The target is an AsnC/Lrp transcription regulator ligand binding domain-containing protein: MGVVAFVSISLENHTEKLCHAFEAAVAAMPEVLACHNTTGQHDYLLHIVARDFDAYSEFVRNRLRTLPGVKELLSTLSMHEVKSSTKLHL

The starting design is a 68-residue minibinder: MKKDEKIPFLDLDNFEIVLVFEGDNKTLQVRYKPDDSVSEEEVDKDFEALKEAGKLFYKIVKEREAAQ

Backbone model:
Amino acid sequence: MGVVAFVSISLENHTEKLCHAFEAAVAAMPEVLACHNTTGQHDYLLHIVARDFDAYSEFVRNRLRTLPGVKELLSTLSMHEVKSSTKLHL
Amino acid sequence: MKKDEKIPFLDLDNFEIVLVFEGDNKTLQVRYKPDDSVSEEEVDKDFEALKEAGKLFYKIVKEREAAQ
Repeated sequence: MGVVAFVSISLENHTEKLCHAFEAAVAAMPEVLACHNTTGQHDYLLHIVARDFDAYSEFVRNRLRTLPGVKELLSTLSMHEVKSSTKLHL
Repeated sequence: MKKDEKIPFLDLDNFEIVLVFEGDNKTLQVRYKPDDSVSEEEVDKDFEALKEAGKLFYKIVKEREAAQ
């Protein structure tokens, strides 16, 4: 059973350099199914899957936390049950 | 506890973790604010605690499913 997370991310500033670096790094992450530039309180919304909570924790610690300019992450996580692996193979 | 109650699950320096029940919906909310003033050792401890919180969340979800 995998983990599904929607992660709202705020950057410390919105320079084109910072946004491009963030977007390029995220585009290289297979765990990220979608990355949306949003308006309002947060700058980006990521749709993430991981094979378990340990993998999610390591992904945040090693990949998301270390992205340039991250000020805040707010995750909403659920345990994802996939019927016969139709949508999720991690 | 009530249907829409938020239960503090783990209170860490860099994390606020809340277990949320809304009807049939069971989620874990994790807010993390990177802080340059904390050591990498504190960061490591916090992320290990996050893994333990996830294990407990998983068990709670499974117990609730079995009770149905």

The site has two parts. A target strand, Lys71 to Met79, pairs with the binder's third strand, while a helical stretch, Phe53 to Arg65, faces the binder's helix. All structures here are predicted, and effects on binding are computed from them rather than measured. Each candidate makes substitutions in the template, the best binder so far.

## Candidate 1: E40M

Q: Binder Glu40 forms a salt bridge with target Arg65. What is the net effect of E40M?

A: No net effect is predicted. Met40 packs against Arg65, perhaps making up for the lost charge pair.

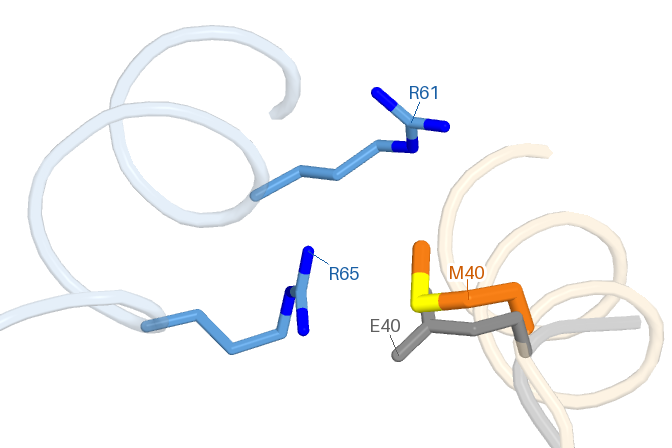
E40M beside target Arg61 and Arg65, with the old side chain gray, the new one orange and target residues blue. These views use one predicted model apiece and draw its polar contacts as dashes; the description keeps to bonds found in a majority of the models.

## Candidate 2: K33A and F57M

Q: Binder Lys33 touches target Glu72, and binder Phe57 touches target Met79. Do K33A and F57M improve recognition?

A: No, predicted recognition worsens. No reliable pose emerges, so contacts cannot tell us which substitution is responsible.

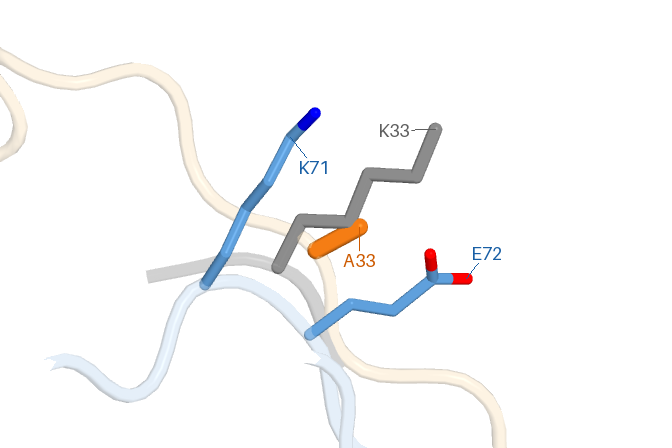
K33A with target Lys71 and Glu72.

## Candidate 3: F47D and G54L

Q: Binder Phe47 lies against target Val60, Arg61 and Arg65, its backbone hydrogen bonding to Ser57. Binder Gly54 grazes target Phe53. What do F47D and G54L do to binding?

A: They greatly weaken predicted binding, leaving the pose uncertain. Trading a packed ring for a charge is suspect, but this pair cannot isolate it.

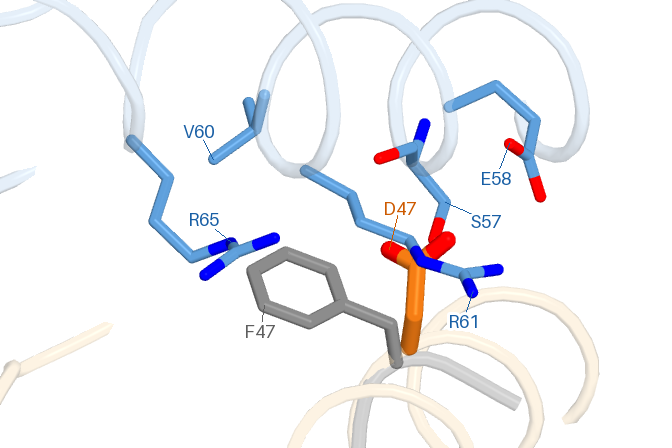
F47D laid onto the template's pose, with target Ser57, Val60, Arg61 and Arg65.

## Candidate 4: L28N and D44E

Q: Binder Leu28 touches target Phe53 and pairs backbones with Leu77, while binder Asp44 forms a salt bridge with target Arg61. What would you anticipate from L28N with D44E?

A: A steep predicted decline, with no dependable pose. Asparagine may suit the greasy patch poorly, or the longer glutamate may misplace its charge.

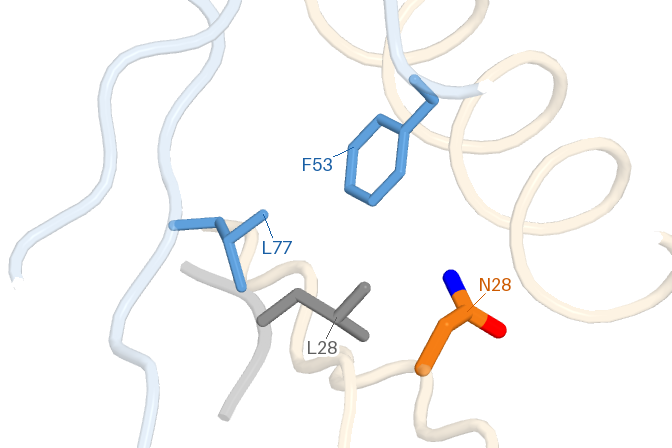
L28N laid onto the template's pose, with target Phe53 and Leu77.

## Candidate 5: F47D

Q: Return to binder Phe47, resting on target Val60, Arg61 and Arg65. Is F47D alone likely to make the binder stickier?

A: No, it is predicted to be far less sticky, and its placement is unresolved. Aspartate could attract arginines, but this spot apparently needs a ring covering the valine and the arginines' hydrocarbon stems.

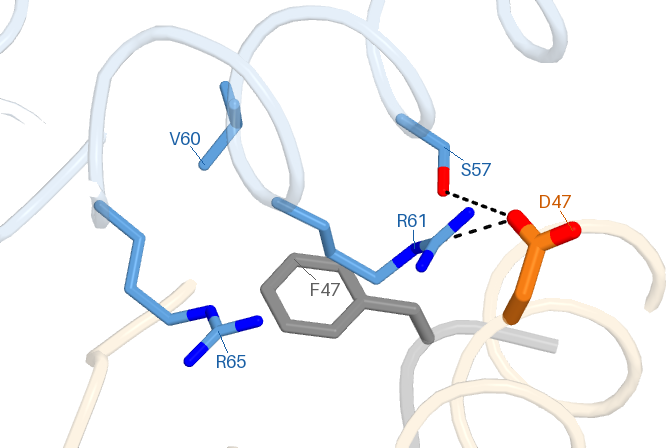
F47D with target Ser57, Val60, Arg61 and Arg65.

## Candidate 6: G54F

Q: Binder Gly54 only brushes target Phe53. The claim is that G54F makes a better binder. Agree or disagree?

A: Disagree; it is predicted to be about equal. Phe54 reaches target Phe53, Tyr56 and Leu77, and binder Val61 meets target Met79. However, binder Leu28 and Leu50 lose target Phe53 and Ser57 respectively, so gains and losses may cancel.

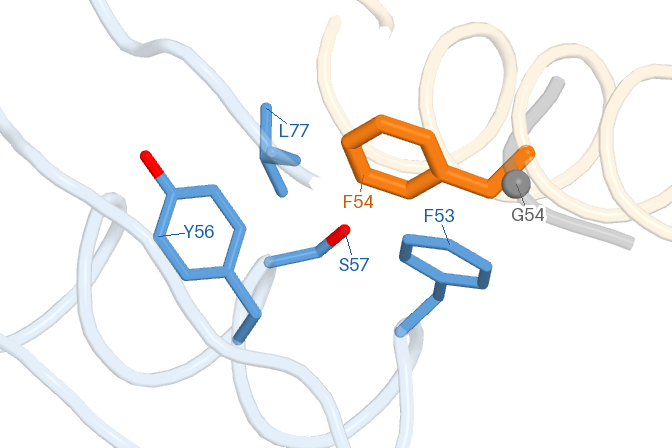
G54F with target Phe53, Tyr56, Ser57 and Leu77.

## Candidate 7: Y32W and G54L

Q: Binder Tyr32 contacts target Arg65 and Leu73, pairing backbones with the latter, and binder Gly54 skims target Phe53. What is the net effect of Y32W with G54L?

A: A net loss in predicted binding. Trp32 keeps the old contacts, Leu54 meets target Phe53 and Tyr56, and binder Lys55 and Tyr58 gain partners. Yet binder Leu28, Val30 and Pro34 lose packing, suggesting that added bulk unsettles the strand.

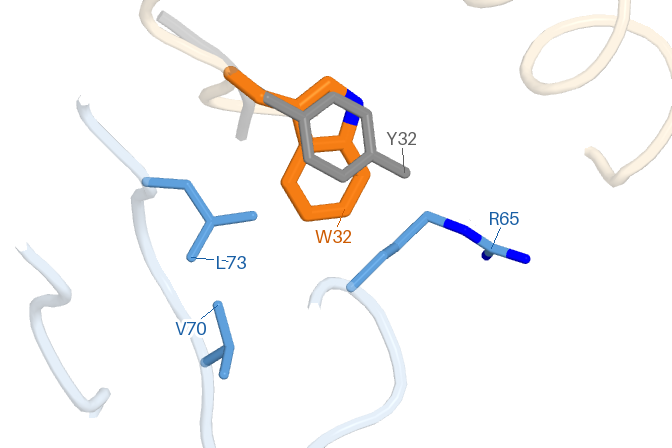
Y32W with target Arg65, Val70 and Leu73.

## Candidate 8: F57N

Q: Binder Phe57 leans on target Met79. Does F57N improve recognition?

A: No, predicted recognition worsens sharply, and no trustworthy pose remains. A small polar amide probably cannot replace a ring against methionine.

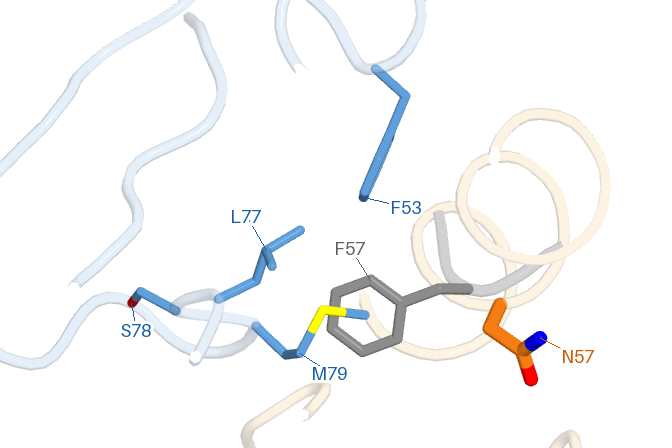
F57N with target Phe53, Leu77, Ser78 and Met79.

## Candidate 9: L28V

Q: Binder Leu28 reaches target Phe53 and bonds to the backbone of Leu77. What does L28V do to binding?

A: It weakens modelled binding. Val28 keeps the backbone bond and touches Leu77, but seems too short to reach Phe53. Binder Tyr58 also loses target Met79.

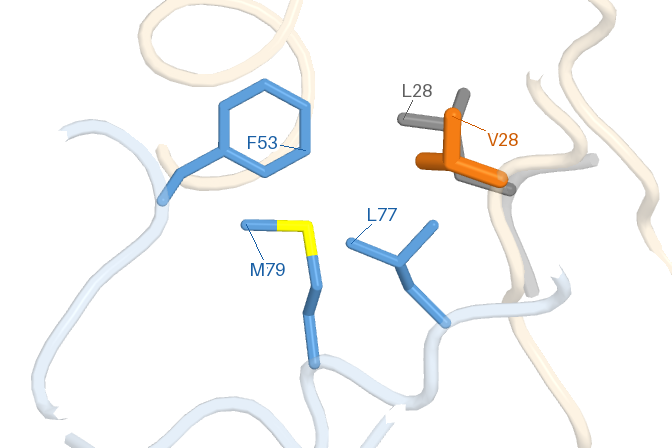
L28V with target Phe53, Leu77 and Met79.

## Candidate 10: R31I and P34E

Q: Binder Arg31 forms a salt bridge with target Glu72 and touches Leu74, while binder Pro34, in a loop, meets target Val70. What would you anticipate from R31I with P34E?

A: A predicted decline. Ile31 retains only Leu74, and Glu34 exchanges Val70 for packing and a backbone bond with target Lys71. Either lost partner could matter.

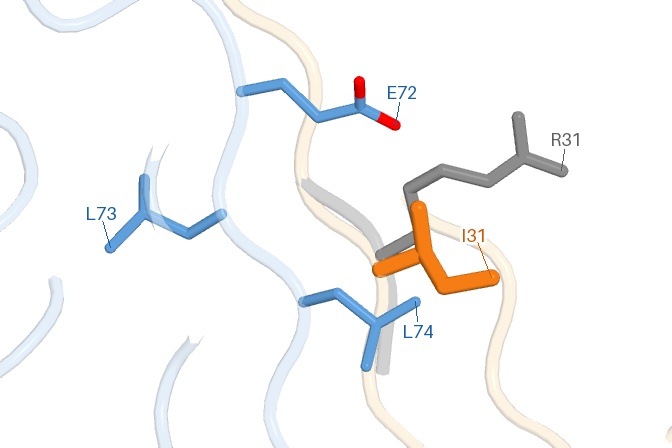
R31I with target Glu72, Leu73 and Leu74.

## Candidate 11: Y32N and F47L

Q: Binder Tyr32 and Phe47 both press on target Arg65, also covering Leu73 and Val60 respectively. Are Y32N and F47L likely to make the binder stickier?

A: No, it is predicted to be much less sticky, with no convincing pose. Removing both rings probably strips away packing, though their separate shares are unknown.

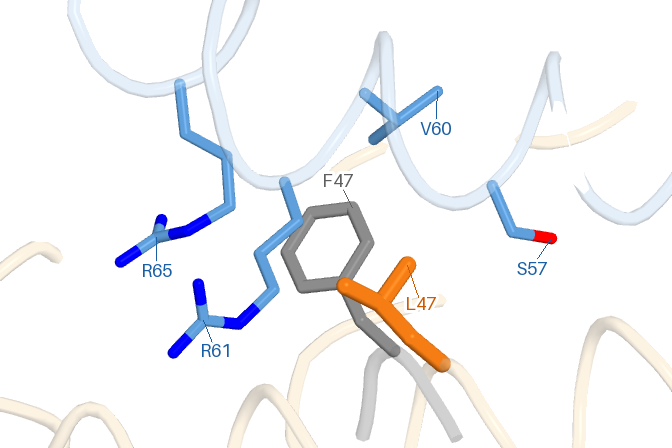
F47L with target Ser57, Val60, Arg61 and Arg65.

## Candidate 12: V30S and D46Q

Q: Binder Val30 pairs backbones with target Ser75 and touches Leu77. Asp46, on the binder's helix, has no steady target contact. The claim is that V30S with D46Q makes a better binder. Agree or disagree?

A: Agree, it is predicted to bind far better and becomes the template. Ser30 keeps the backbone bond but loses Leu77, Gln46 has no steady partner, and binder Pro34 gains target Lys71. These contacts hardly explain so large a gain, and neither substitution can take sole credit.

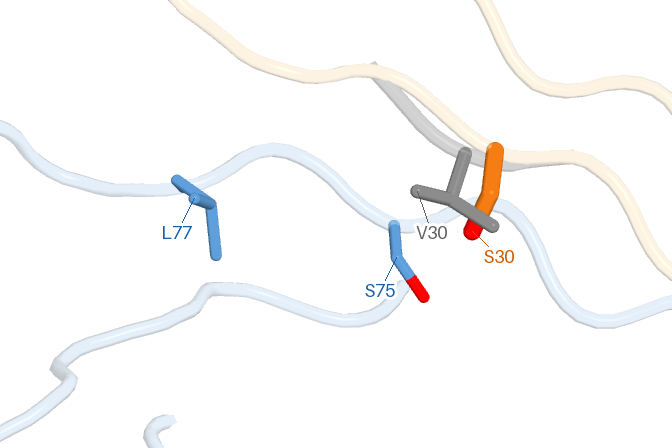
V30S with target Ser75 and Leu77.

## Candidate 13: R31F and E48N

Q: Binder Arg31 pairs its charge with target Glu72 and touches Leu74, while binder Glu48 sits near the like charge of target Glu58. What is the net effect of R31F with E48N?

A: No net effect is predicted. Phe31 covers Glu72 and Leu74, and Asn48 makes no lasting contact. Either the salt bridge is dispensable, it seems, or reduced repulsion offsets its loss.

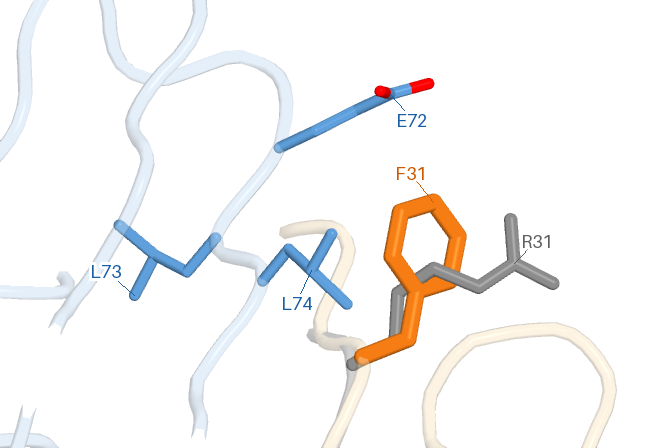
R31F with target Glu72, Leu73 and Leu74.

## Candidate 14: S30A and F47D

Q: Binder Ser30 pairs backbones with target Ser75, and binder Phe47 covers target Val60, Arg61 and Arg65. Do S30A and F47D improve recognition?

A: No, computed recognition is far worse. Ala30 keeps the backbone bond. Asp47 hydrogen bonds to target Ser57 and touches Arg61 but leaves Val60 and Arg65, and binder Glu40 loses its salt bridge. Given candidate 5, the missing ring is the likelier cause.

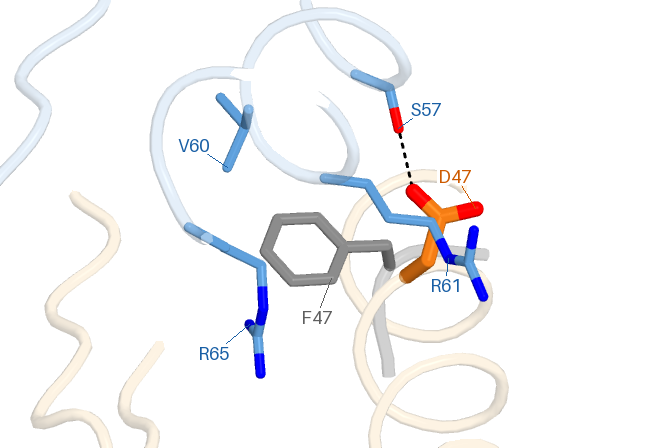
F47D with target Ser57, Val60, Arg61 and Arg65.

## Candidate 15: L50R and G54K

Q: In this template, binder Leu50 rests on target Phe53 and Ser57, and binder Gly54 scarcely reaches Phe53. What do L50R and G54K do to binding?

A: They weaken predicted binding. Both new residues touch Phe53, and Arg50 hydrogen bonds to target Tyr56, but binder Phe47 loses its bond to Ser57. Long charged chains may fit this aromatic patch poorly.

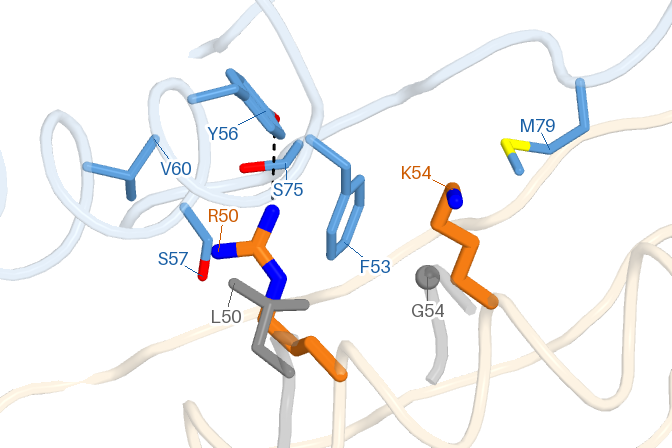
L50R and G54K with target Phe53, Tyr56, Ser57 and Val60.

## Candidate 16: T27N and V43Y

Q: Binder Thr27 touches target Thr76 and hydrogen bonds to the backbone of Leu77, while binder Val43 meets target Arg65. What would you anticipate from T27N with V43Y?

A: A decline in modelled binding. Those contacts all persist, and Asn27 adds packing against Leu77, so contacts do not explain the loss.

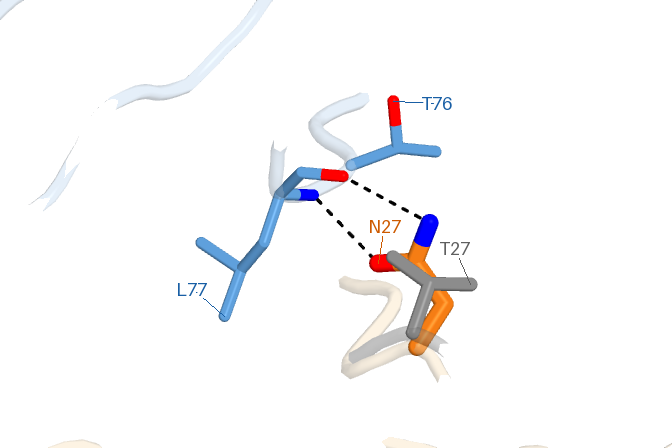
T27N with target Thr76 and Leu77.

## Candidate 17: P34I and Y58F

Q: Binder Pro34 touches target Val70 and Lys71, and binder Tyr58 here meets target Met1. Are P34I and Y58F likely to make the binder stickier?

A: No, it is expected to be far less sticky. Ile34 adds target Arg65 and a backbone bond to Lys71, and Phe58 moves to target Val3, Phe53 and Met79. Meanwhile, binder Phe47 and Leu50 lose their links to target Ser57, perhaps because the binder's helix shifts.

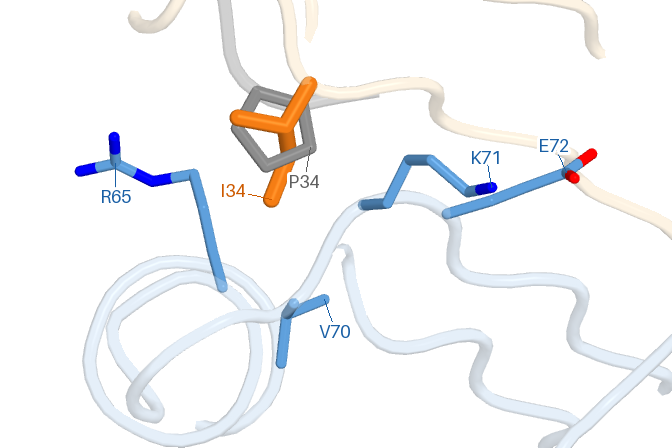
P34I with target Arg65, Val70, Lys71 and Glu72.

## Candidate 18: K26Y

Q: Binder Lys26, on the pairing strand, grazes target Met79. The claim is that K26Y makes a better binder. Agree or disagree?

A: Agree, it is predicted to bind better and becomes the template. Tyr26 only brushes target Leu77 and Ser78, which leaves the reason unclear.

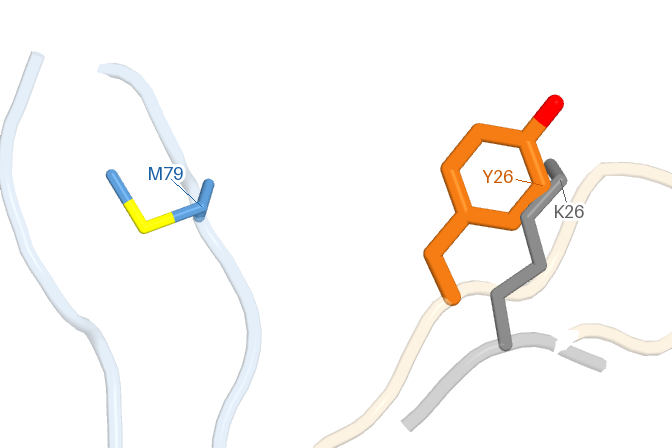
K26Y with target Met79.

## What the target wants

The best design carries K26Y, V30S and D46Q, and is predicted to bind far better than the start: MKKDEKIPFLDLDNFEIVLVFEGDNYTLQSRYKPDDSVSEEEVDKQFEALKEAGKLFYKIVKEREAAQ

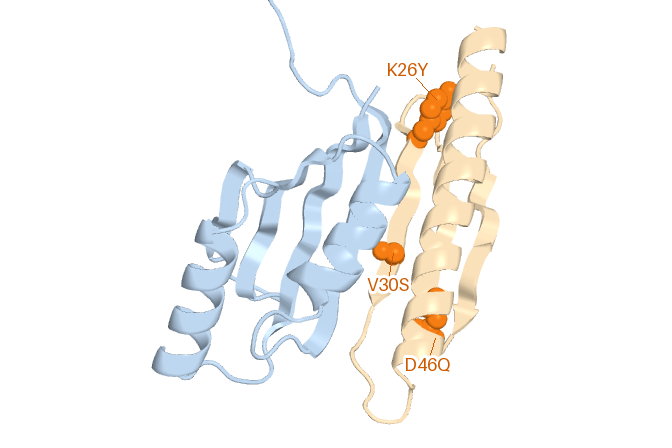
The final complex, target pale blue and binder pale orange, with side chains that differ from the start as orange spheres.

The predictions favor a binder strand whose positions 28, 30 and 32 pair backbones with target Leu77, Ser75 and Leu73. Around it they favor nonpolar side chains with enough reach: binder Leu28 against target Phe53, binder Phe47 across target Val60, Arg61 and Arg65, and binder Phe57 against target Met79. They also favor binder Tyr26, and Ser30 together with Gln46. Binder Tyr32 and Pro34 look worth keeping, though each is only changed alongside another residue.

Binder salt bridges at positions 31 and 40 appear negotiable where packing remains. The predictions argue against small polar replacements for Phe47 or Phe57, a shorter side chain at 28, and positive charges at 50 and 54 together. Added contacts bring no predicted gain here when existing packing is lost with them.